Target, a vWA domain-containing protein from Vulcanisaeta: MLTRSRSNSKHVICVTDGRTVNSSMCIKEAVKLRRSGTTISTIAIGENSDDELLMRLSKIGGGLFIKISSIHDLGKALIMDKLHSI

Starting nanobody, numbered sequentially along the chain: QVQLVESGGGLVQAGGSLRLSCAASGRTSSINSFGWFRQAPGKERESVAAIGRSGDMTHYADSVKGRFTISRDNSKNTVYLQMNSLKPEDTAVYYCAASRVYVGLNESPMDYWGQGTQVTVSS

The two are predicted to dock like this:
């Protein structure tokens, strides 16, 4: 499972191609970050990502949920997030 | 390397219905979003509806909610727009579009475009 987070001045981008066994912990961390003024976007890669969790995390975080099929499109996803992030 | 071909446009009276189809071919496995857009004469092209790969993530412009339904048939690589209760202001060229990226807002950037199909709604 590949999971990455990228922080940019109160904006975090969570990137993953898989699933986590501890979704309640991910939700708790997203709430904590949002309370501190941090926005959160999520990027789901491929067929094995937990899209429902990632959509929920982005809603909590006030950012975007982005889906791509391959890591080769990650650059495009990051550009879209930068253009449309709050 | 993805081709989109629209069909199903035409002339219809107000209150009527049309079903648009968009056949996708080529490297469709990389597509994560499909959308329908429209452009009336003298106006900017606007998003009408969008659908994600799985078919359960849909979005509609406020002006068409409750009247239009986007759907897809993955076995045929085809996306549909069912247009009910048509109004003269729905008159436009309708475009099918596709993107390698799905964005959870109604602002998915599109990589591929069809040539368009005319829909004309007479009063």
């Amino acid at each position: 499972m590949l999971t990455r987070s990228r922080s940019n001045s109160k904006h975090v981008i969570c990137v993953t191609d898989g699933r986590t066994v501890n979704s309640s912990m991910c939700i708790k961390e997203a709430v904590k970050l949002r309370r501190s003024g941090t926005t959160i976007s999520t990027i789901a890669i491929g067929e094995n990502s937990d899209d429902e969790l990632l959509m929920r995390l982005s809603k909590i975080g006030g950012g975007l949920f982005i889906k791509i099929s391959s890591i080769h499109d990650l650059g495009k996803a990051l550009i879209m997030d930068k253009l449309h992030s709050i | 390397q993805v081709q989109l071909v629209e069909s199903g446009g035409g002339l219809v009276q107000a209150g009527g219905s049309l079903r648009l189809s968009c056949a996708a071919s080529g490297r469709t496995s990389s597509i994560n979003s499909f959308g329908w857009f429209r452009q009336a004469p003298g106006k900017e092209r606007e998003s009408v509806a969008a659908i994600g790969r799985s078919g359960d993530m849909t979005h509609y412009a406020d002006s068409v909610k409750g009247r239009f339904t986007i759907s897809r048939d993955n076995s045929k690589n085809t996306v549909y727009l069912q247009m009910n209760s048509l109004k003269p202001e729905d008159t436009a060229v309708y475009y099918c579009a596709a993107s390698r990226v799905y964005v959870g807002l109604n602002e998915s950037p599109m990589d591929y475009w069809g040539q368009g199909t005319q829909v004309t709604v007479s009063s």

All structures and binding effects described here were computed, not measured.

## Variant 1: N32T

Swapping in N32T, in CDR1, produced a weaker predicted binder. The asparagine had rested against target K67 and I68 and hydrogen-bonded to target S69. The variant could not be placed reliably on the target, so no new contacts explained the loss. The starting design remained the incumbent.

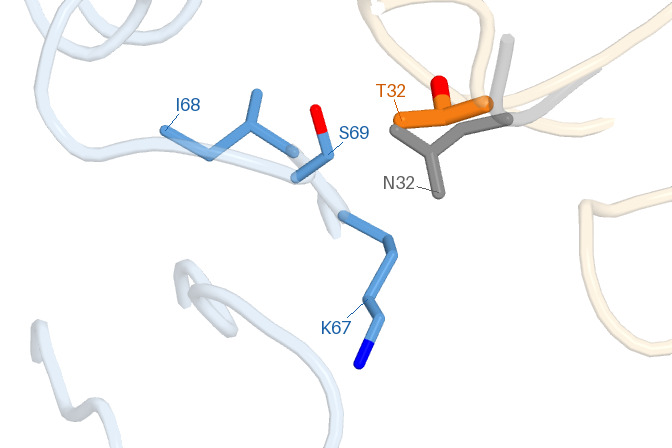
N32T beside target K67, I68 and S69, with the old side chain gray, the new one orange and target residues blue. Only one of the repeated predictions is pictured each time, with dashes for its possible hydrogen bonds; the discussion ignores those that don't recur across predictions.

## Variant 2: G104E and L105P

Making G104E and L105P in CDR3 was predicted to improve binding greatly. E104 kept the glycine's backbone hydrogen bond to target F65 and added a salt bridge to target K59, while P105 retained the leucine's contact with target L64. Binder V101 also reached target M80, and binder N106 hydrogen-bonded to target H84. The added charge or a stiffer loop may have helped, but neither replacement was tested alone. Both were carried forward.

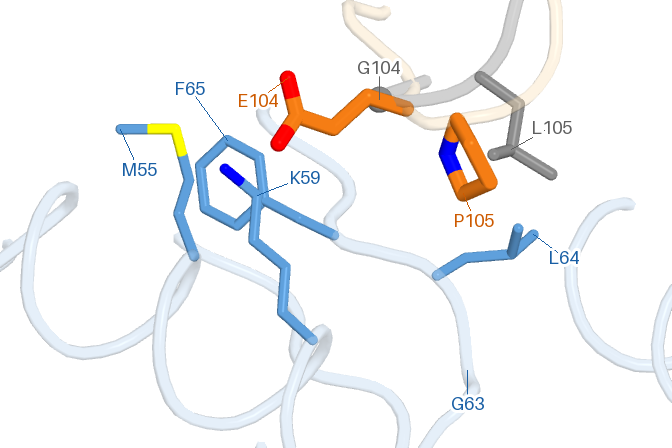
G104E and L105P with target M55, K59, G63, L64 and F65.

## Variant 3: R100W

When modelled, the CDR3 replacement R100W appeared to enhance binding. Arginine had formed a salt bridge with target D73; tryptophan lay against target I68 on a strand and D73, K76 and M80 on a helix. Covering this partly nonpolar surface probably outweighed losing the salt bridge and some contacts of binder S29 and V101. This variant became the incumbent.

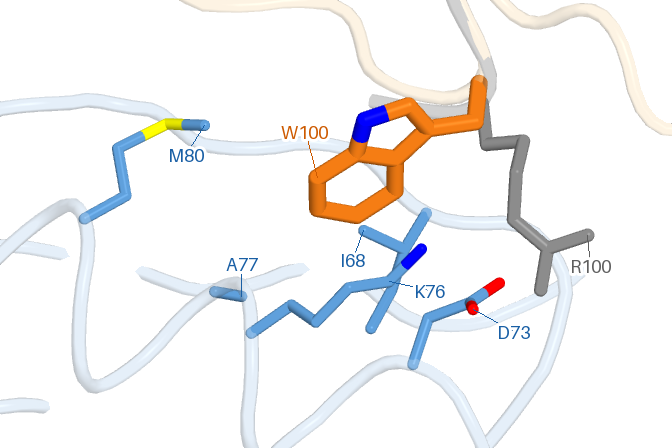
R100W with target I68, D73, K76, A77 and M80.

## Variant 4: M57I and P105H

Following M57I in CDR2 and P105H in CDR3, the nanobody was expected to bind far less tightly than the incumbent. M57 had touched target D51, M55 and F65, and P105 had touched target L64. No dependable complex emerged, and the loss could not be assigned to either replacement. Neither was kept.

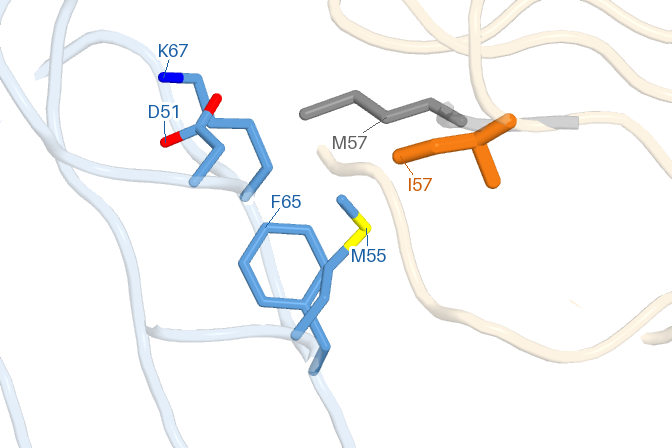
M57I with target D51, M55, F65 and K67.

## Variant 5: R53L and Y102V

R53L in CDR2 with Y102V in CDR3 appeared to impair predicted binding severely, and the pair was dropped. R53 had formed a salt bridge with target E47, while Y102 had contacted target F65 and shared a backbone hydrogen bond with target K67. The variant's placement was uncertain, but removing the positive charge, the aromatic ring or both was a plausible cause.

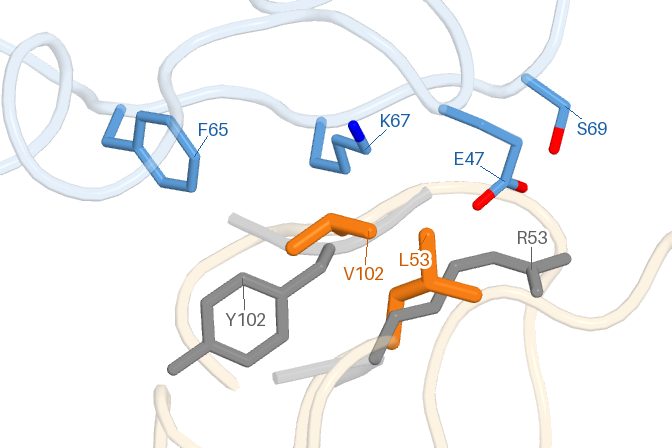
R53L and Y102V, laid onto the earlier design's pose, with target E47, F65, K67 and S69.

## Variant 6: P105W

With P105W swapped into CDR3, the nanobody ended up a much weaker predicted binder. Proline had sat against target L64, whereas the variant had no trustworthy bound structure. Tryptophan may have been too bulky here, or the loop may have needed proline's rigidity. P105 stayed.

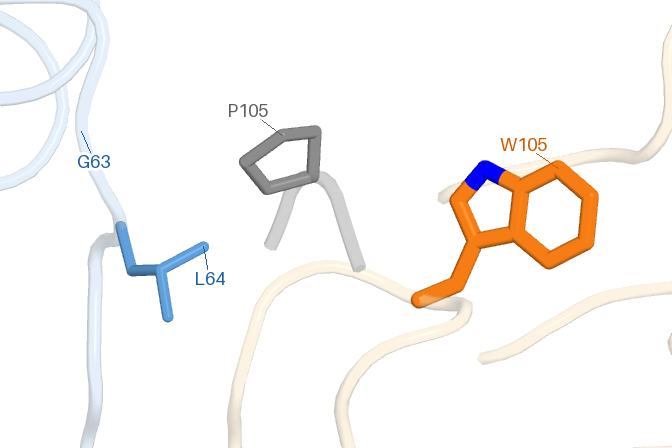
P105W, laid onto the earlier design's pose, with target G63 and L64.

## Variant 7: V101I

Making V101I in CDR3 was predicted to compromise binding. Valine had contacted target I68, and the larger isoleucine also reached target I66 and A77. However, binder W100 lost its contact with target M80, suggesting that the extra bulk disturbed its neighbour. The incumbent was retained.

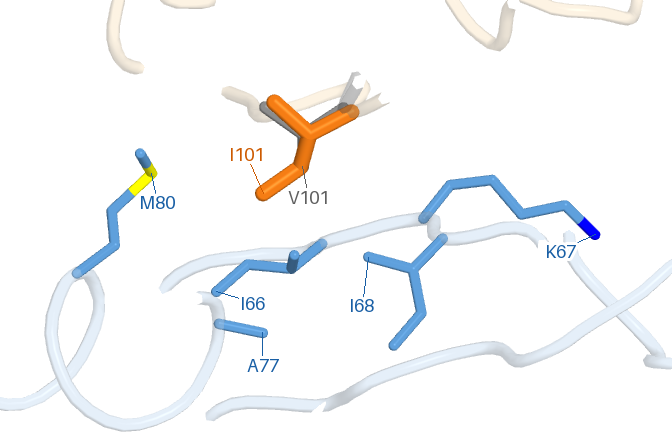
V101I with target I66, K67, I68, A77 and M80.

## Variant 8: V101N and E104Y

Modelled together, V101N and E104Y in CDR3 appeared to impair binding sharply. V101 had met target I68, and E104 had lain against target F65 while bonding to its backbone. The new binding mode was unresolved. A polar amide in a nonpolar site or a large ring at position 104 could have been responsible. Both were discarded.

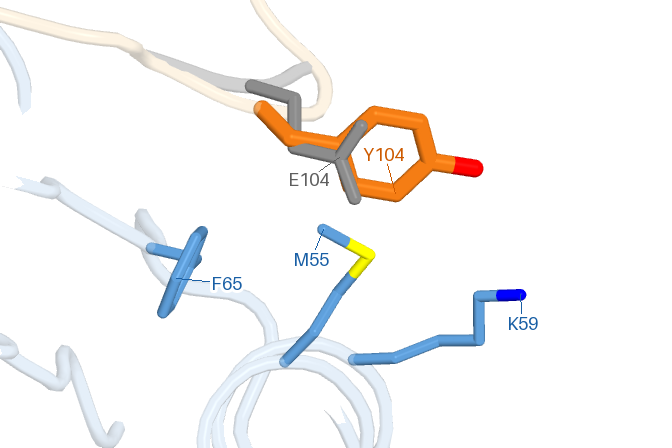
E104Y with target M55, K59 and F65.

## Variant 9: W100H

Following W100H in CDR3, the nanobody was expected to bind less tightly. Tryptophan had covered target I68, D73, K76 and M80, whereas histidine only grazed target K67, I68 and D73. Binder V101 regained target K76 and M80, and binder D111 formed a salt bridge with that lysine, but these gains apparently did not compensate for the smaller ring. W100 stayed.

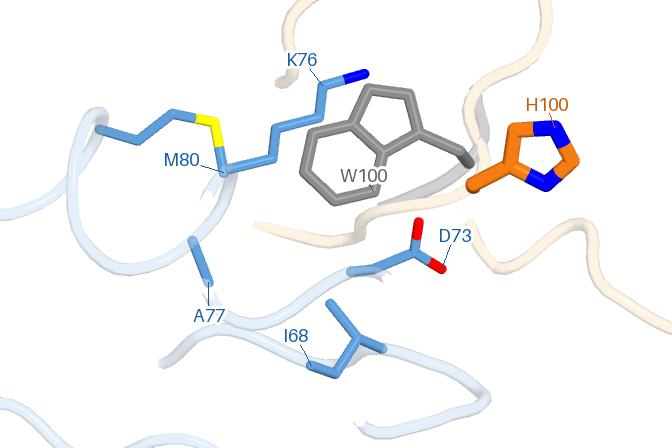
W100H with target I68, D73, K76, A77 and M80.

## Variant 10: P109S

P109S in CDR3 appeared to impair computed binding greatly and was not kept. Proline had rested on target M80, and the serine variant could not be positioned with confidence. A small polar residue probably sacrificed both nonpolar contact and a constraint on loop shape.

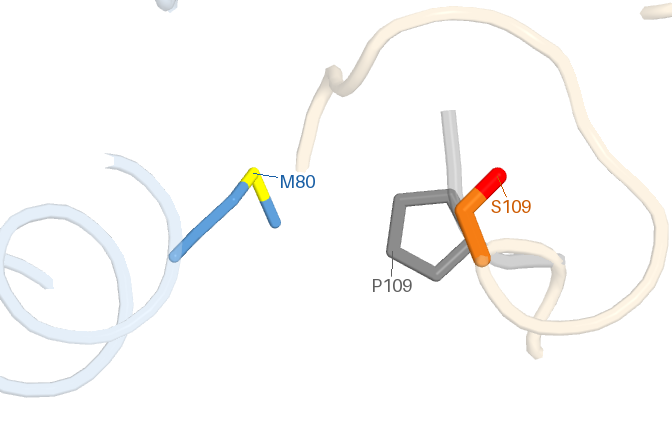
P109S, laid onto the earlier design's pose, with target M80.

## Variant 11: Y102H and N106E

Swapping Y102H and N106E into CDR3 gave a weaker predicted binder. H102 kept the backbone bond to target K67 but lost tyrosine's contact with target F65. E106 touched target L64 and H84 without asparagine's hydrogen bond to the latter. Binder M57, V103 and P105 also lost contacts, although S29 and E104 gained some. Either replacement could have caused the decline, and the incumbent stood.

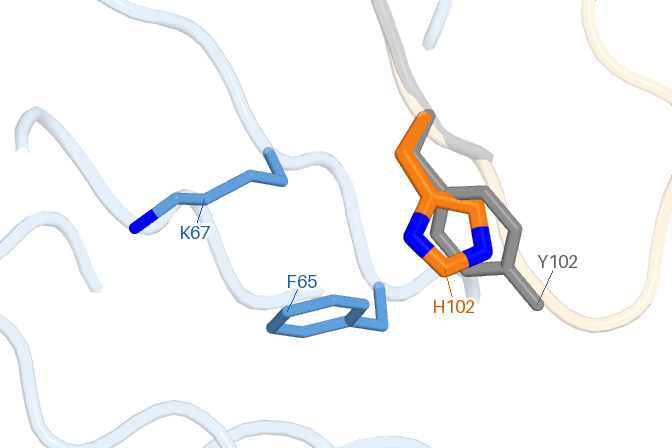
Y102H with target F65 and K67.

## Variant 12: N32T and Y102W

Making N32T in CDR1 together with Y102W in CDR3 was predicted to improve binding. T32 preserved asparagine's contact with target I68 and hydrogen bond to target S69, adding a bond to that serine's backbone and contact with target K67. W102, like tyrosine, met target F65 and bonded to the backbone of target K67. Binder W100 gained target A77, while binder V103, P105 and N106 lost some packing.

N32T alone had lowered predicted binding in the starting design, so the benefit may have come from tryptophan or from threonine behaving differently alongside the altered CDR3. Both replacements entered the incumbent.

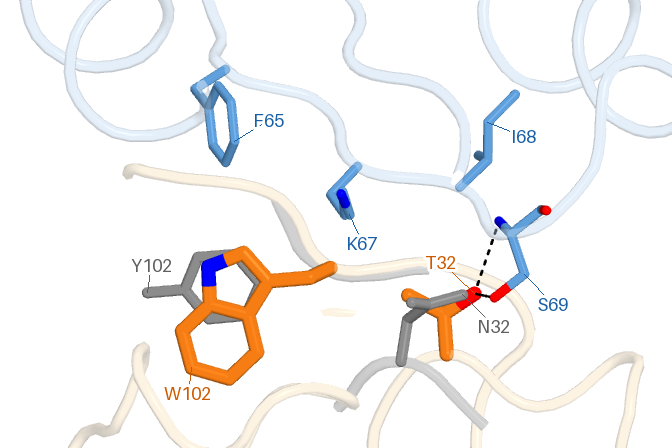
N32T and Y102W with target F65, K67, I68 and S69.

## Variant 13: T32K

In the model, T32K in CDR1 appeared to impair binding severely. Lysine still hydrogen-bonded to target S69 but lost threonine's bond to its backbone and brought a positive charge close to target K67. It formed a salt bridge with target E47, while binder R53 lost its own. Charge repulsion and competition for that glutamate were likely causes. T32 stayed.

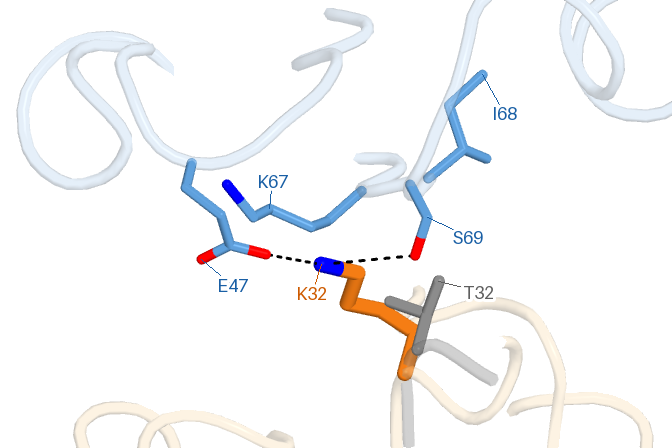
T32K with target E47, K67, I68 and S69.

## Variant 14: W102F

Following W102F in CDR3, the nanobody was expected to bind less tightly. Phenylalanine kept the contact with target F65 and the backbone bond to target K67, and also leaned on that lysine, while binder P105 regained target L64. These contacts did not explain the decline. W102 was retained.

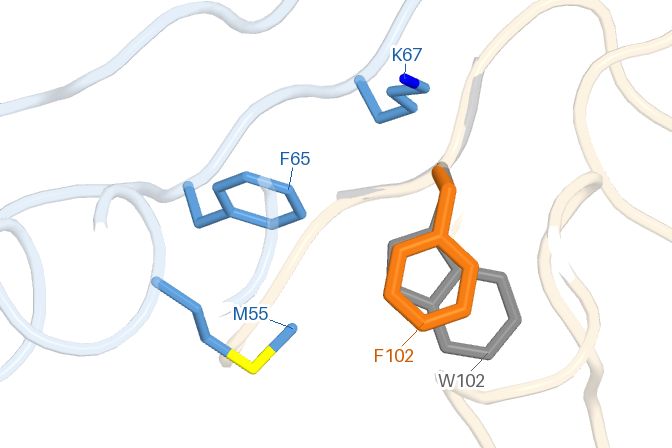
W102F with target M55, F65 and K67.

## Variant 15: M57L and W100H

M57L in CDR2 with W100H in CDR3 appeared to impair predicted binding greatly. Leucine kept methionine's contact with target M55 but lost target F65 and K67. Histidine retained only target D73 from tryptophan's broad footprint. Reduced coverage probably outweighed new contacts from binder V101, V103 and D111, although the effect of M57L was not isolated. Neither replacement was kept.

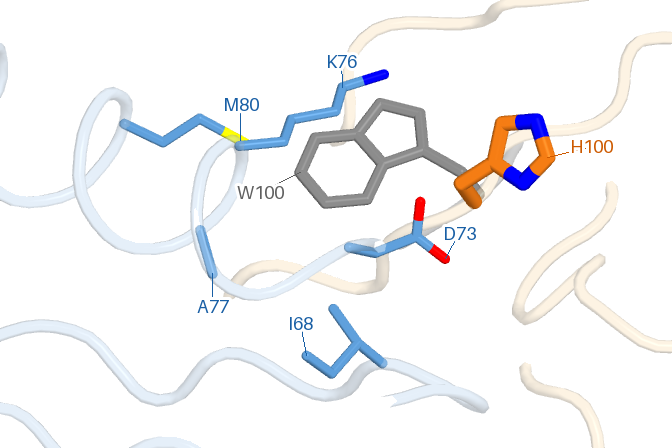
W100H with target I68, D73, K76, A77 and M80.

## Variant 16: W100R

Swapping the original arginine back into CDR3, W100R, left a much weaker predicted binder. It restored the salt bridge to target D73 but gave up packing against target I68, K76, A77 and M80, and placed like charge near K76. Binder T32 also lost its hydrogen bonds to target S69. The site apparently suited a broad ring better than a positive charge, and the incumbent stood.

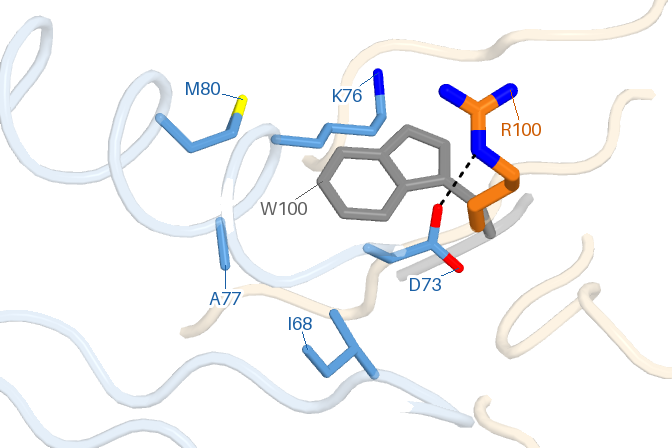
W100R with target I68, D73, K76, A77 and M80.

## Variant 17: W102M and P109L

Making W102M and P109L in CDR3 was predicted to compromise binding severely. W102 had engaged target F65 and the backbone of target K67, and P109 had touched target M80. No reliable complex was obtained. Loss of the aromatic ring or of proline's rigidity could have contributed, and both replacements were discarded.

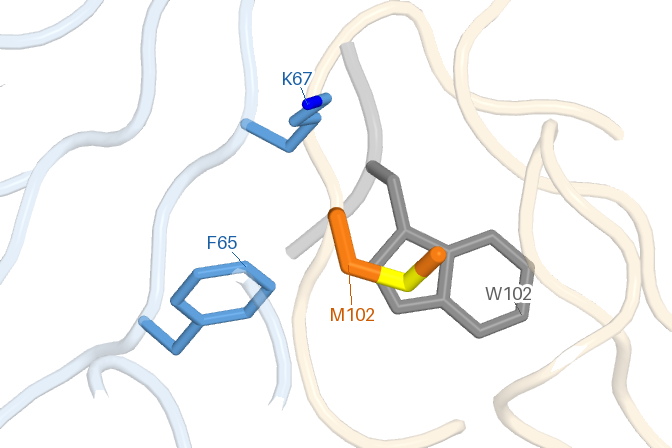
W102M with target F65 and K67.

## Final design and target preferences

The best design was variant 12, carrying N32T, R100W, Y102W, G104E and L105P. It was predicted to bind far better than the starting nanobody, with a confidently modelled interface.

Final sequence: QVQLVESGGGLVQAGGSLRLSCAASGRTSSITSFGWFRQAPGKERESVAAIGRSGDMTHYADSVKGRFTISRDNSKNTVYLQMNSLKPEDTAVYYCAASWVWVEPNESPMDYWGQGTQVTVSS

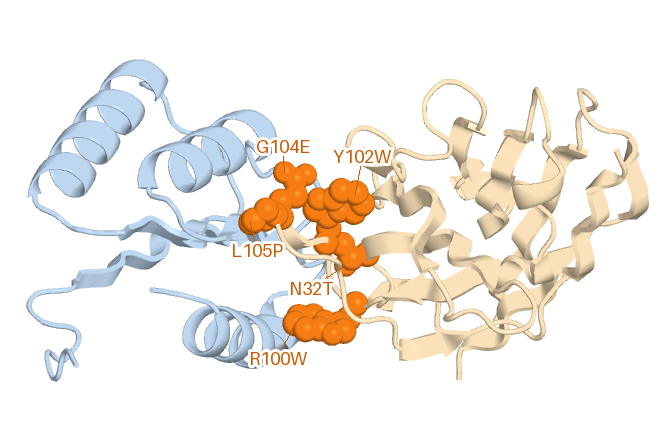
The whole final complex, with the target pale blue, the binder pale orange and side chains that differ from the start as orange spheres.

The predictions favored a CDR3 that paired with the target strand, through backbone bonds from binder positions 102 and 104 to target K67 and F65, and covered the adjoining helix. The clearest side-chain preferences were tryptophan at binder position 100, spanning target I68 to M80, and tryptophan over phenylalanine at 102, beside target F65. Valine was preferred at 101, as was proline at 105 and 109. Binder E104 was gained only jointly with P105, and its salt bridge to target K59 was absent from the final model.

Outside CDR3, the favored design had a small hydrogen-bonding residue at 32 facing target S69, arginine at 53 paired with target E47, and methionine at 57 against target M55 and F65, though the last two were never varied alone. The predictions argued against positive charge at binder positions 32 and 100, near target lysines, and against smaller rings at 100 or 102, extra bulk at 101 or 105, and serine at 109.